# Side-chain changes at the interface of a nanobody and a GIY-YIG domain protein

A leucine in a short, cysteine-containing loop marks this site on the target, a GIY-YIG domain-containing protein from *Ooceraea biroi*. The starting nanobody surrounds it with framework and CDR2 residues, while CDR2 also meets a neighbouring acidic loop.

Target sequence: MSYNQVDRNNGKECITIPYIKNLSENIERILRGVGFKVLFTIPKKLDRMIRRGKDTLPKDKQTNVVYRINCLQCDASYVGQTKRHVETRLKEHRADVKKVVSDQSVVSKHRLTFNHEFDWSDPDVLHRDAFNRRREIAEMYFIKKQDRPVNLQKDTDSLPGVYDSIIRRT

Starting nanobody: QVQLVESGGGLVRPGGSLRLSCAASGSGSSLASFGWYRQAPGKQRELVARINSRGVTYYADSVKGRFTISRDNAKNAVYLQMNSLKPEDTAVYYCNAKGYSYTRKTYWGQGTQVTVSS

In silico complex, binder last:
Amino acid sequence: MSYNQVDRNNGKECITIPYIKNLSENIERILRGVGFKVLFTIPKKLDRMIRRGKDTLPKDKQTNVVYRINCLQCDASYVGQTKRHVETRLKEHRADVKKVVSDQSVVSKHRLTFNHEFDWSDPDVLHRDAFNRRREIAEMYFIKKQDRPVNLQKDTDSLPGVYDSIIRRT
Amino acid sequence: QVQLVESGGGLVRPGGSLRLSCAASGSGSSLASFGWYRQAPGKQRELVARINSRGVTYYADSVKGRFTISRDNAKNAVYLQMNSLKPEDTAVYYCNAKGYSYTRKTYWGQGTQVTVSS
């Protein structure tokens, strides 16, 4: 299902994206600034998936999040998303250097190539969303917002690259 | 917008001590973590010490046991106590800070010179 369709009406380009609370307003502002008409879709079951108890948990115990970890030595960062506890995903990242080279993540490649280390004890929670597709879009948005992401370029291919400079400036 | 200002650098003999300070100012200046980095002439900037929002500290191997990083959240400041200084510690020392969440940015100070010589 594509959320980035362009619909041409009366000479204006329209783009349809899923609504993401606290994120869509920034994307809409950027897109309207370059002349698009923005239409939002809101899947009707998603508001019921917000769990109040999860919102009060410590950062590393939270689920359904877009998170960021930062390199200690340089300005590099990694943005990911997970439906599980953040701490579970971070343990996997930390242990990943033990895999064969072809299976290693970009986080492991950064650690080994530069002899750098990430701050595993203090992840940032950038976004919470139980709906997988909105979380994926938020992940792409936040990857593009980092100054020096270690993420692969293709991790953001579903968000058009024309917005890269605009997103980074905001 | 956050501004970082370092102080406390200077000239000291080997074996001496200095205490670097860095004060953060500006609106919205609740900062998640602080660090000290240094750059000697002709070398790349390197991590010296970092303290995160939970108070966990990290040190470069070359300074462990001699340097102590600390923070004062009420004053929005970070400090580096440098003991048993060596000529190899001579560098410009830079304060670094990182913010929270959506407004997270990396901020750098202008640097303060530390010179360790006889």

All structures and outcomes here come from computation, and no affinity has been measured. Residues are numbered sequentially along each chain, without an antibody scheme. Each round mutates the parent sequence, meaning the best design so far.

## 1. R104L

Binder Arg104, in CDR3, lies against the similarly charged target Arg68. Swapping in R104L is predicted to make the nanobody a stronger binder, and the mutation is kept.

Leu104 packs against target Arg68, Leu126, Phe142 and Lys145, and its backbone hydrogen-bonds to Arg68. Binder Lys98, Gly99 and Tyr100 also gain contacts. Leucine probably relieves charge repulsion while covering a nonpolar patch.

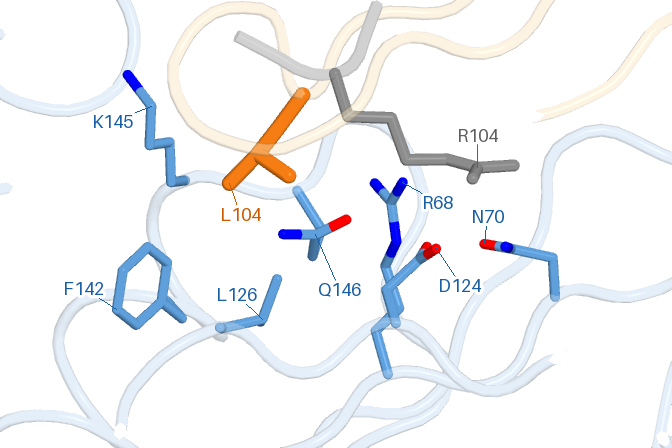
R104L near target Arg68, Leu126, Phe142 and Lys145, with the old side chain gray, the new one orange and target residues blue. Only one of the repeated predictions is pictured each time, with dashes for its possible hydrogen bonds; the text follows the consensus of the predictions, so the two can differ.

## 2. Y58Q and K105S

In CDR2, binder Tyr58 rests on target Leu72 and Asp119 and hydrogen-bonds to Asp119 and Ser121; CDR3 Lys105 only grazes target Thr170. Against the target, the variant is predicted to perform far worse than the parent sequence.

No reliable binding arrangement emerges. Losing the well-connected tyrosine is the likelier cause, although the mutations are not tested separately.

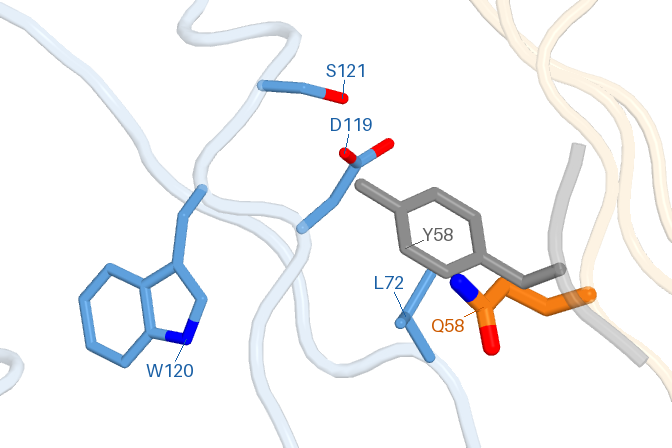
Y58Q with target Leu72, Asp119, Trp120 and Ser121.

## 3. N52D

Binder Asn52, in CDR2, hydrogen-bonds to target Asp119 and Ser121 and touches Asp122. With N52D in place, the modelled binder appears to underperform the parent sequence.

The nanobody docks differently, and Asp52 holds no lasting contact. Aspartate lacks asparagine's hydrogen-bond donor, and the acidic loop probably repels it.

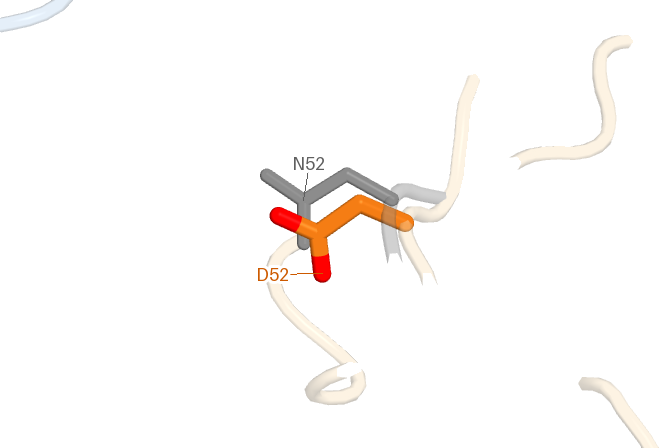
N52D, with the old binder laid onto the new pose and no target residue near enough to draw.

## 4. V56Q

Binder Val56, in CDR2, brushes target Ser121. The V56Q complex is predicted to hold together less tightly than that of the parent sequence.

Gln56 hydrogen-bonds to Ser121, but binder Trp108 loses its hydrogen bond and packing with target Asp75. That loss may outweigh the local gain.

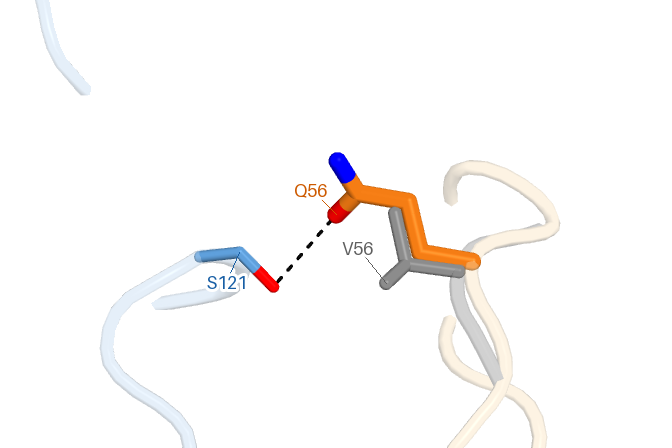
V56Q beside target Ser121.

## 5. Y102V

Binder Tyr102, in CDR3, lightly touches target Asn26 and Lys145. Swapping in Y102V is expected to leave binding about equally good, and the parent sequence stays.

Val102 just reaches Lys145, suggesting that the aromatic ring contributes little in this arrangement.

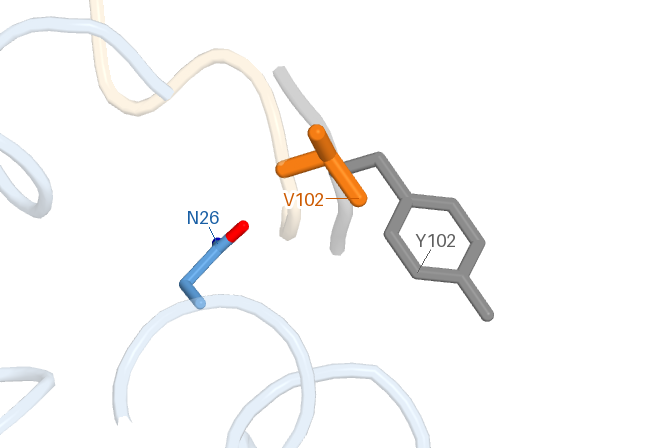
Y102V beside target Asn26.

## 6. Y102Q

The same binder tyrosine, skirting target Asn26 and Lys145, now becomes glutamine. Against the target, the Y102Q variant is predicted to perform worse than the parent sequence.

Gln102 finds no consistent partner. Since valine is tolerated, the position may prefer some nonpolar character, though such sparse contacts cannot establish this.

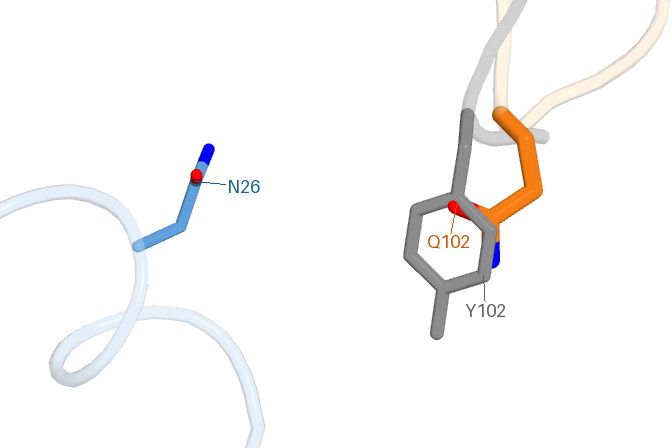
Y102Q beside target Asn26.

## 7. Y100S and T103I

In CDR3, binder Tyr100 leans on target Lys59, while binder Thr103 has no regular partner. With both mutations in place, the modelled binder roughly matches the parent sequence, which is retained.

Ser100 and Ile103 each graze target Arg68. Binder Leu104 loses its Arg68 hydrogen bond and Leu126 packing, and binder Trp108 its bond to target Asp75. The contacts do not explain why these losses cost so little.

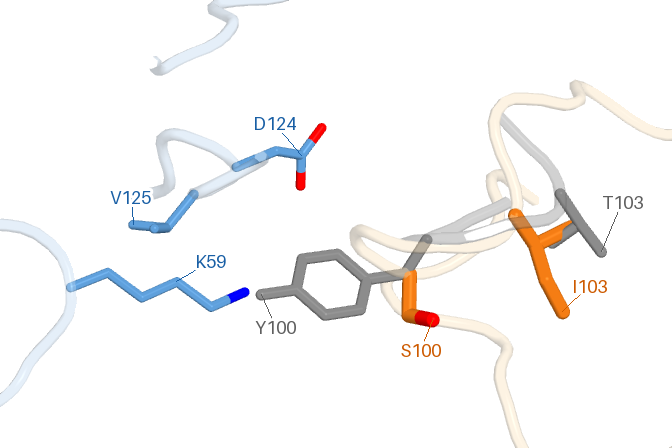
Y100S and T103I with target Lys59, Asp124 and Val125.

## 8. R50K and N52V

In CDR2, binder Arg50 lies against target Leu72, and binder Asn52 bonds to target Asp119 and Ser121. The variant's complex is predicted to be far less tight than that of the parent sequence.

Its placement is uncertain. Valine cannot reproduce the amide's hydrogen bonds, and lysine lacks arginine's flat guanidinium group; either could be responsible.

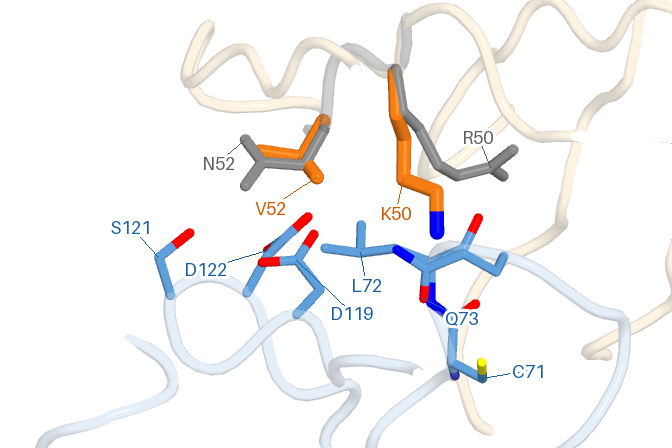
R50K and N52V laid onto the earlier pose, near target Leu72, Asp119, Ser121 and Asp122.

## 9. R50M

Binder Arg50, the neighbour of target Leu72, now changes alone. Swapping in R50M is predicted to leave a far weaker binder.

No dependable complex is found. Methionine could in principle pack against leucine, so arginine's charged end probably supplies something beyond nonpolar contact.

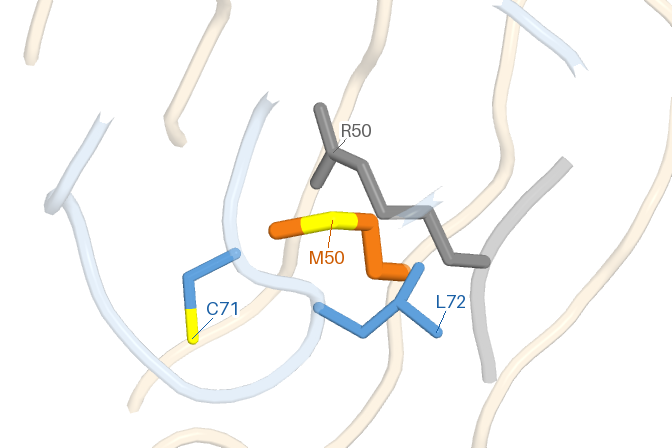
R50M with target Cys71 and Leu72.

## 10. S53Y and L104V

Binder Ser53, in CDR2, hydrogen-bonds to target Asp122 through backbone and side chain; binder Leu104 covers target Arg68, Leu126, Phe142 and Lys145. The variant is predicted to perform far worse against the target than the parent sequence.

The nanobody shifts, and neither new residue keeps a contact. Despite some new packing elsewhere, binder Asn52 and Tyr58 lose their bonds to target Asp119. Tyrosine may be too bulky, valine too short, or both.

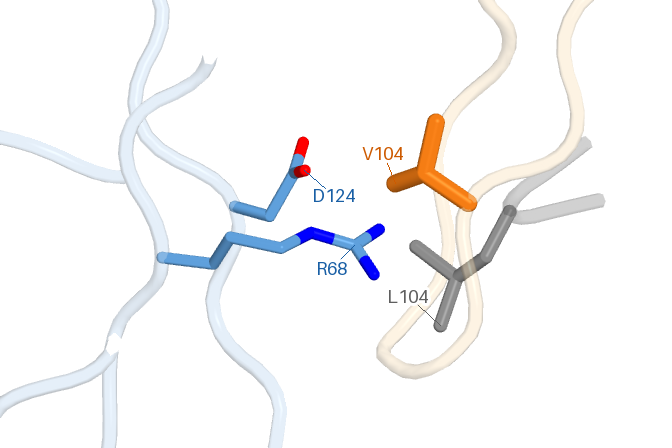
L104V near target Arg68 and Asp124, with the old binder laid onto the new pose.

## 11. L104Y

Binder Leu104, on the patch around target Leu126 and Phe142, becomes aromatic. With L104Y in place, the modelled binder appears to underperform the parent sequence.

Tyr104 retains only packing against target Arg68. Binder Gly99 loses its backbone bond to that arginine, and binder Arg54 its salt bridge to target Asp60. The larger, rigid ring probably fits the patch poorly.

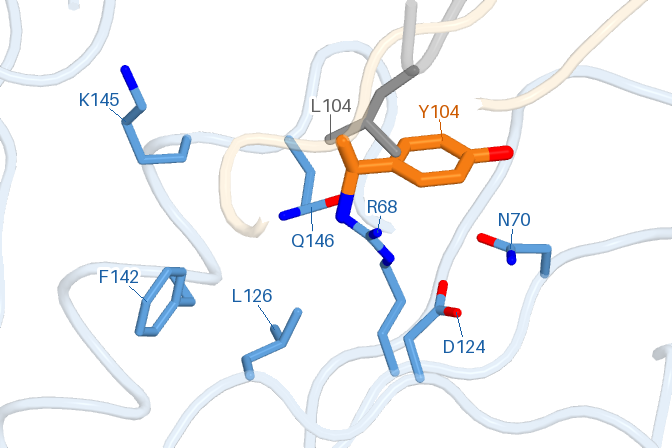
L104Y with target Arg68, Leu126, Phe142 and Lys145.

## 12. N52K and R54K

Binder Asn52 bonds to target Asp119 and Ser121, while its CDR2 neighbour Arg54 pairs with target Asp60 and bonds to the Ser121 backbone. The computed complex is far less tight than that of the parent sequence.

The variant cannot be placed reliably. Positive charge alone seems insufficient for the acidic loop, where hydrogen-bond geometry may matter more, but neither mutation is isolated.

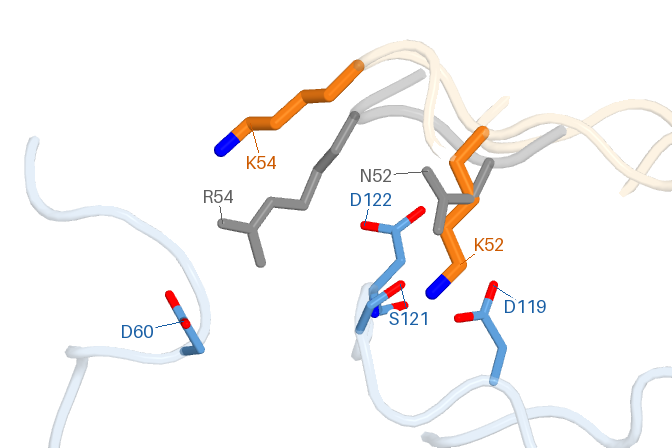
N52K and R54K laid onto the earlier pose, near target Asp60, Asp119, Ser121 and Asp122.

## 13. A32P and Y58V

Binder Ala32, in CDR1, just reaches target Asp122 and Asp124; binder Tyr58 spans target Leu72, Asp119 and Ser121. Swapping in both mutations is expected to give a far weaker binder.

Pro32 keeps the same faint contacts, whereas Val58 retains only Leu72. Binder Tyr37, Leu47 and Tyr100 also lose packing. This points to the missing tyrosine, although proline could distort CDR1.

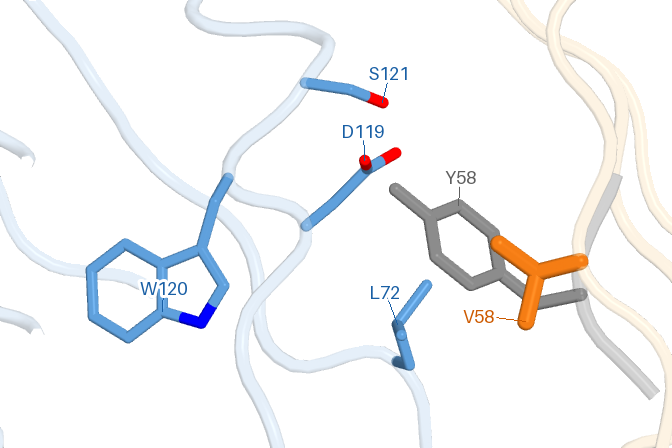
Y58V with target Leu72, Asp119, Trp120 and Ser121.

## 14. N52T and K98Y

Binder Asn52 engages the target's acidic loop, and CDR3 Lys98 rests on target Asn70. Against the target, the variant is predicted to perform far worse than the parent sequence.

No trustworthy docking results. Threonine may not reach asparagine's partners, and tyrosine may crowd Asn70; their effects cannot be separated.

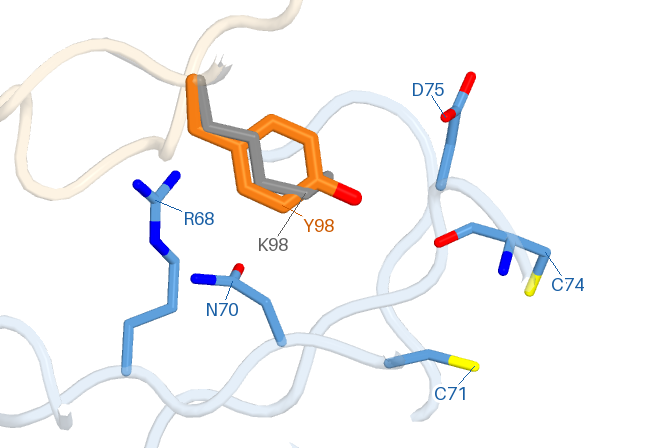
K98Y laid onto the earlier pose, near target Arg68, Asn70, Cys71 and Cys74.

## 15. N52K and Y58F

Binder Asn52 and Tyr58 both hydrogen-bond to target Asp119 and Ser121. With these mutations in place, the modelled binder falls far short of the parent sequence.

Its position on the target is unresolved. Removing the amide and hydroxyl together plausibly dismantles their shared network, even though the ring remains.

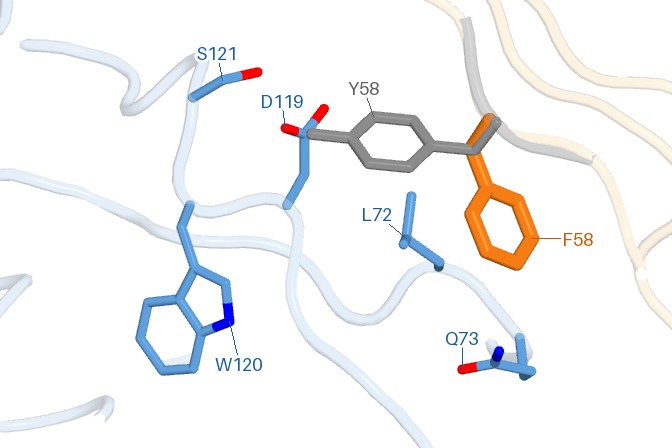
Y58F laid onto the earlier pose, near target Leu72, Asp119 and Ser121.

## 16. K98R and G99T

In CDR3, binder Lys98 touches target Asn70, and the backbone of binder Gly99 bonds to target Arg68. The variant's complex is predicted to be tighter than that of the parent sequence, and both mutations are kept.

Arg98 hydrogen-bonds to the backbone of target Cys71 and Cys74, while Thr99 has no stable partner. Binder Ser101 and Tyr102 take over backbone bonding to Arg68 from positions 99 and 104, although binder Tyr58 loses its bond to target Ser121. Arginine's extra donors and a rearranged CDR3 may both help, so the credit belongs to the pair.

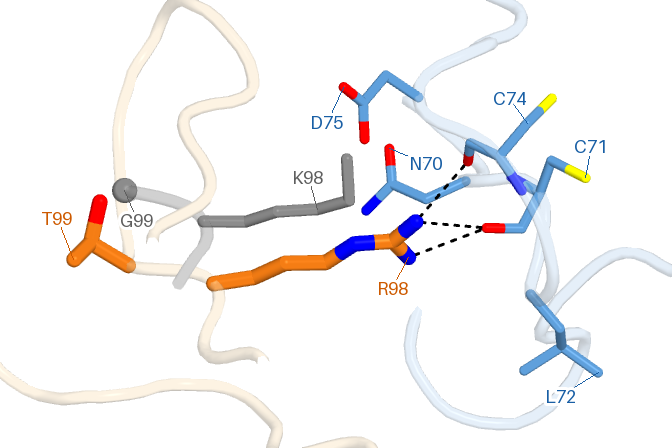
K98R and G99T with target Asn70, Cys71, Cys74 and Asp75.

## 17. A32K

Binder Ala32, in CDR1, now only brushes target Asp122. Swapping in A32K is predicted to give a stronger binder, which becomes the parent sequence.

Lys32 forms salt bridges with target Asp122 and Asp124 and bonds to the Asp122 backbone. Binder Tyr100 and Tyr102 also settle against target Tyr3. The long, positive side chain probably exploits acidic groups that alanine cannot engage.

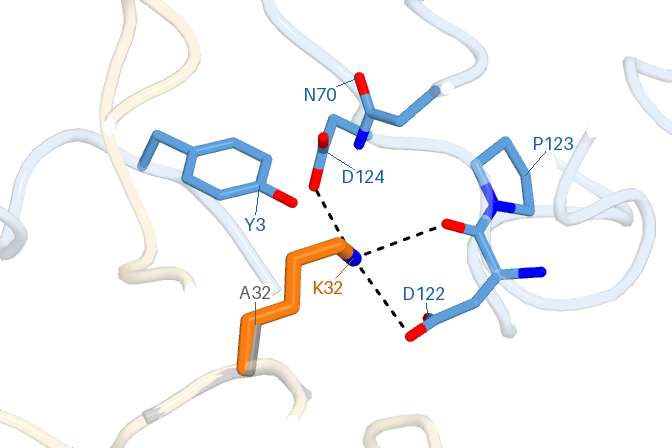
A32K with target Tyr3, Asp122 and Asp124.

## 18. Y100F

Binder Tyr100, in CDR3, lies against target Tyr3. The Y100F variant is predicted to perform about on par with the parent sequence and is not adopted.

Phe100 packs against target Ile50 instead, suggesting that the hydroxyl is dispensable.

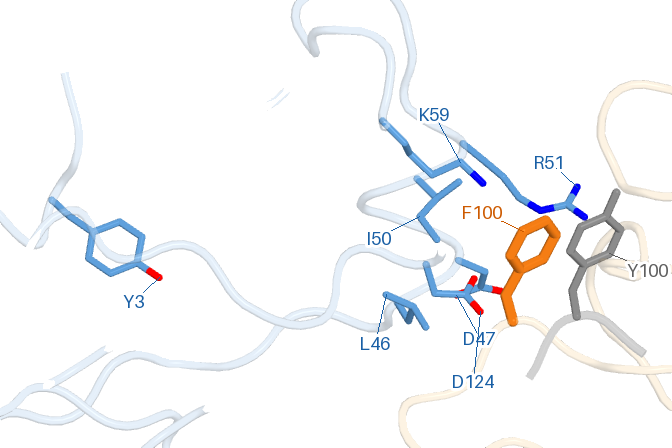
Y100F with target Tyr3, Ile50 and Lys59.

## What the target asks of a binder

The best design carries A32K, K98R, G99T and R104L. It is predicted to bind far better than the starting nanobody, with a confidently modelled interface.

Final sequence: QVQLVESGGGLVRPGGSLRLSCAASGSGSSLKSFGWYRQAPGKQRELVARINSRGVTYYADSVKGRFTISRDNAKNAVYLQMNSLKPEDTAVYYCNARTYSYTLKTYWGQGTQVTVSS

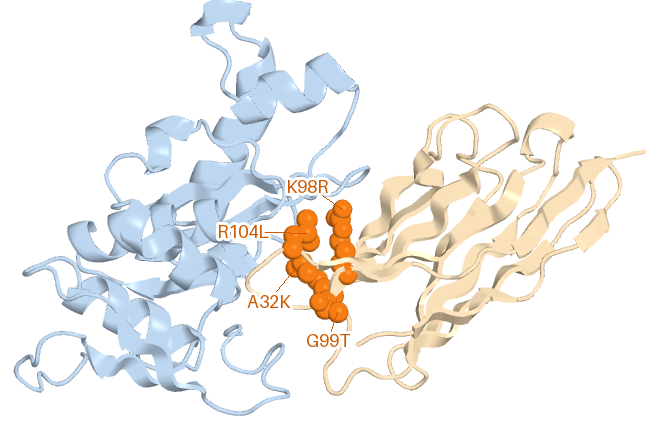
The final complex, with the target pale blue, the binder pale orange and side chains that differ from the start as orange spheres.

The predictions favor preserving the original core. Binder Tyr37, Leu47, Arg50 and Tyr58 enclose target Leu72, while the small, neutral, polar binder residues Asn52 and Ser53 hydrogen-bond to the acidic loop. Around this core, they favor lysine at binder position 32, facing target Asp122 and Asp124, and binder Arg98 together with Thr99, the arginine reaching the backbone of the target's cysteine loop.

At binder position 104, leucine fares better than arginine or tyrosine. In the final model it lies against target Asn70 and Asp75, and binder Tyr102 covers target Leu126 and Phe142 instead. Binder position 100 appears permissive.

The predictions disfavor negative charge at binder position 52, methionine at 50 and glutamine at 56 or 102. Every variant that replaces binder Arg50, Asn52 or Tyr58 fares worse, although most carry a second mutation that may share the blame.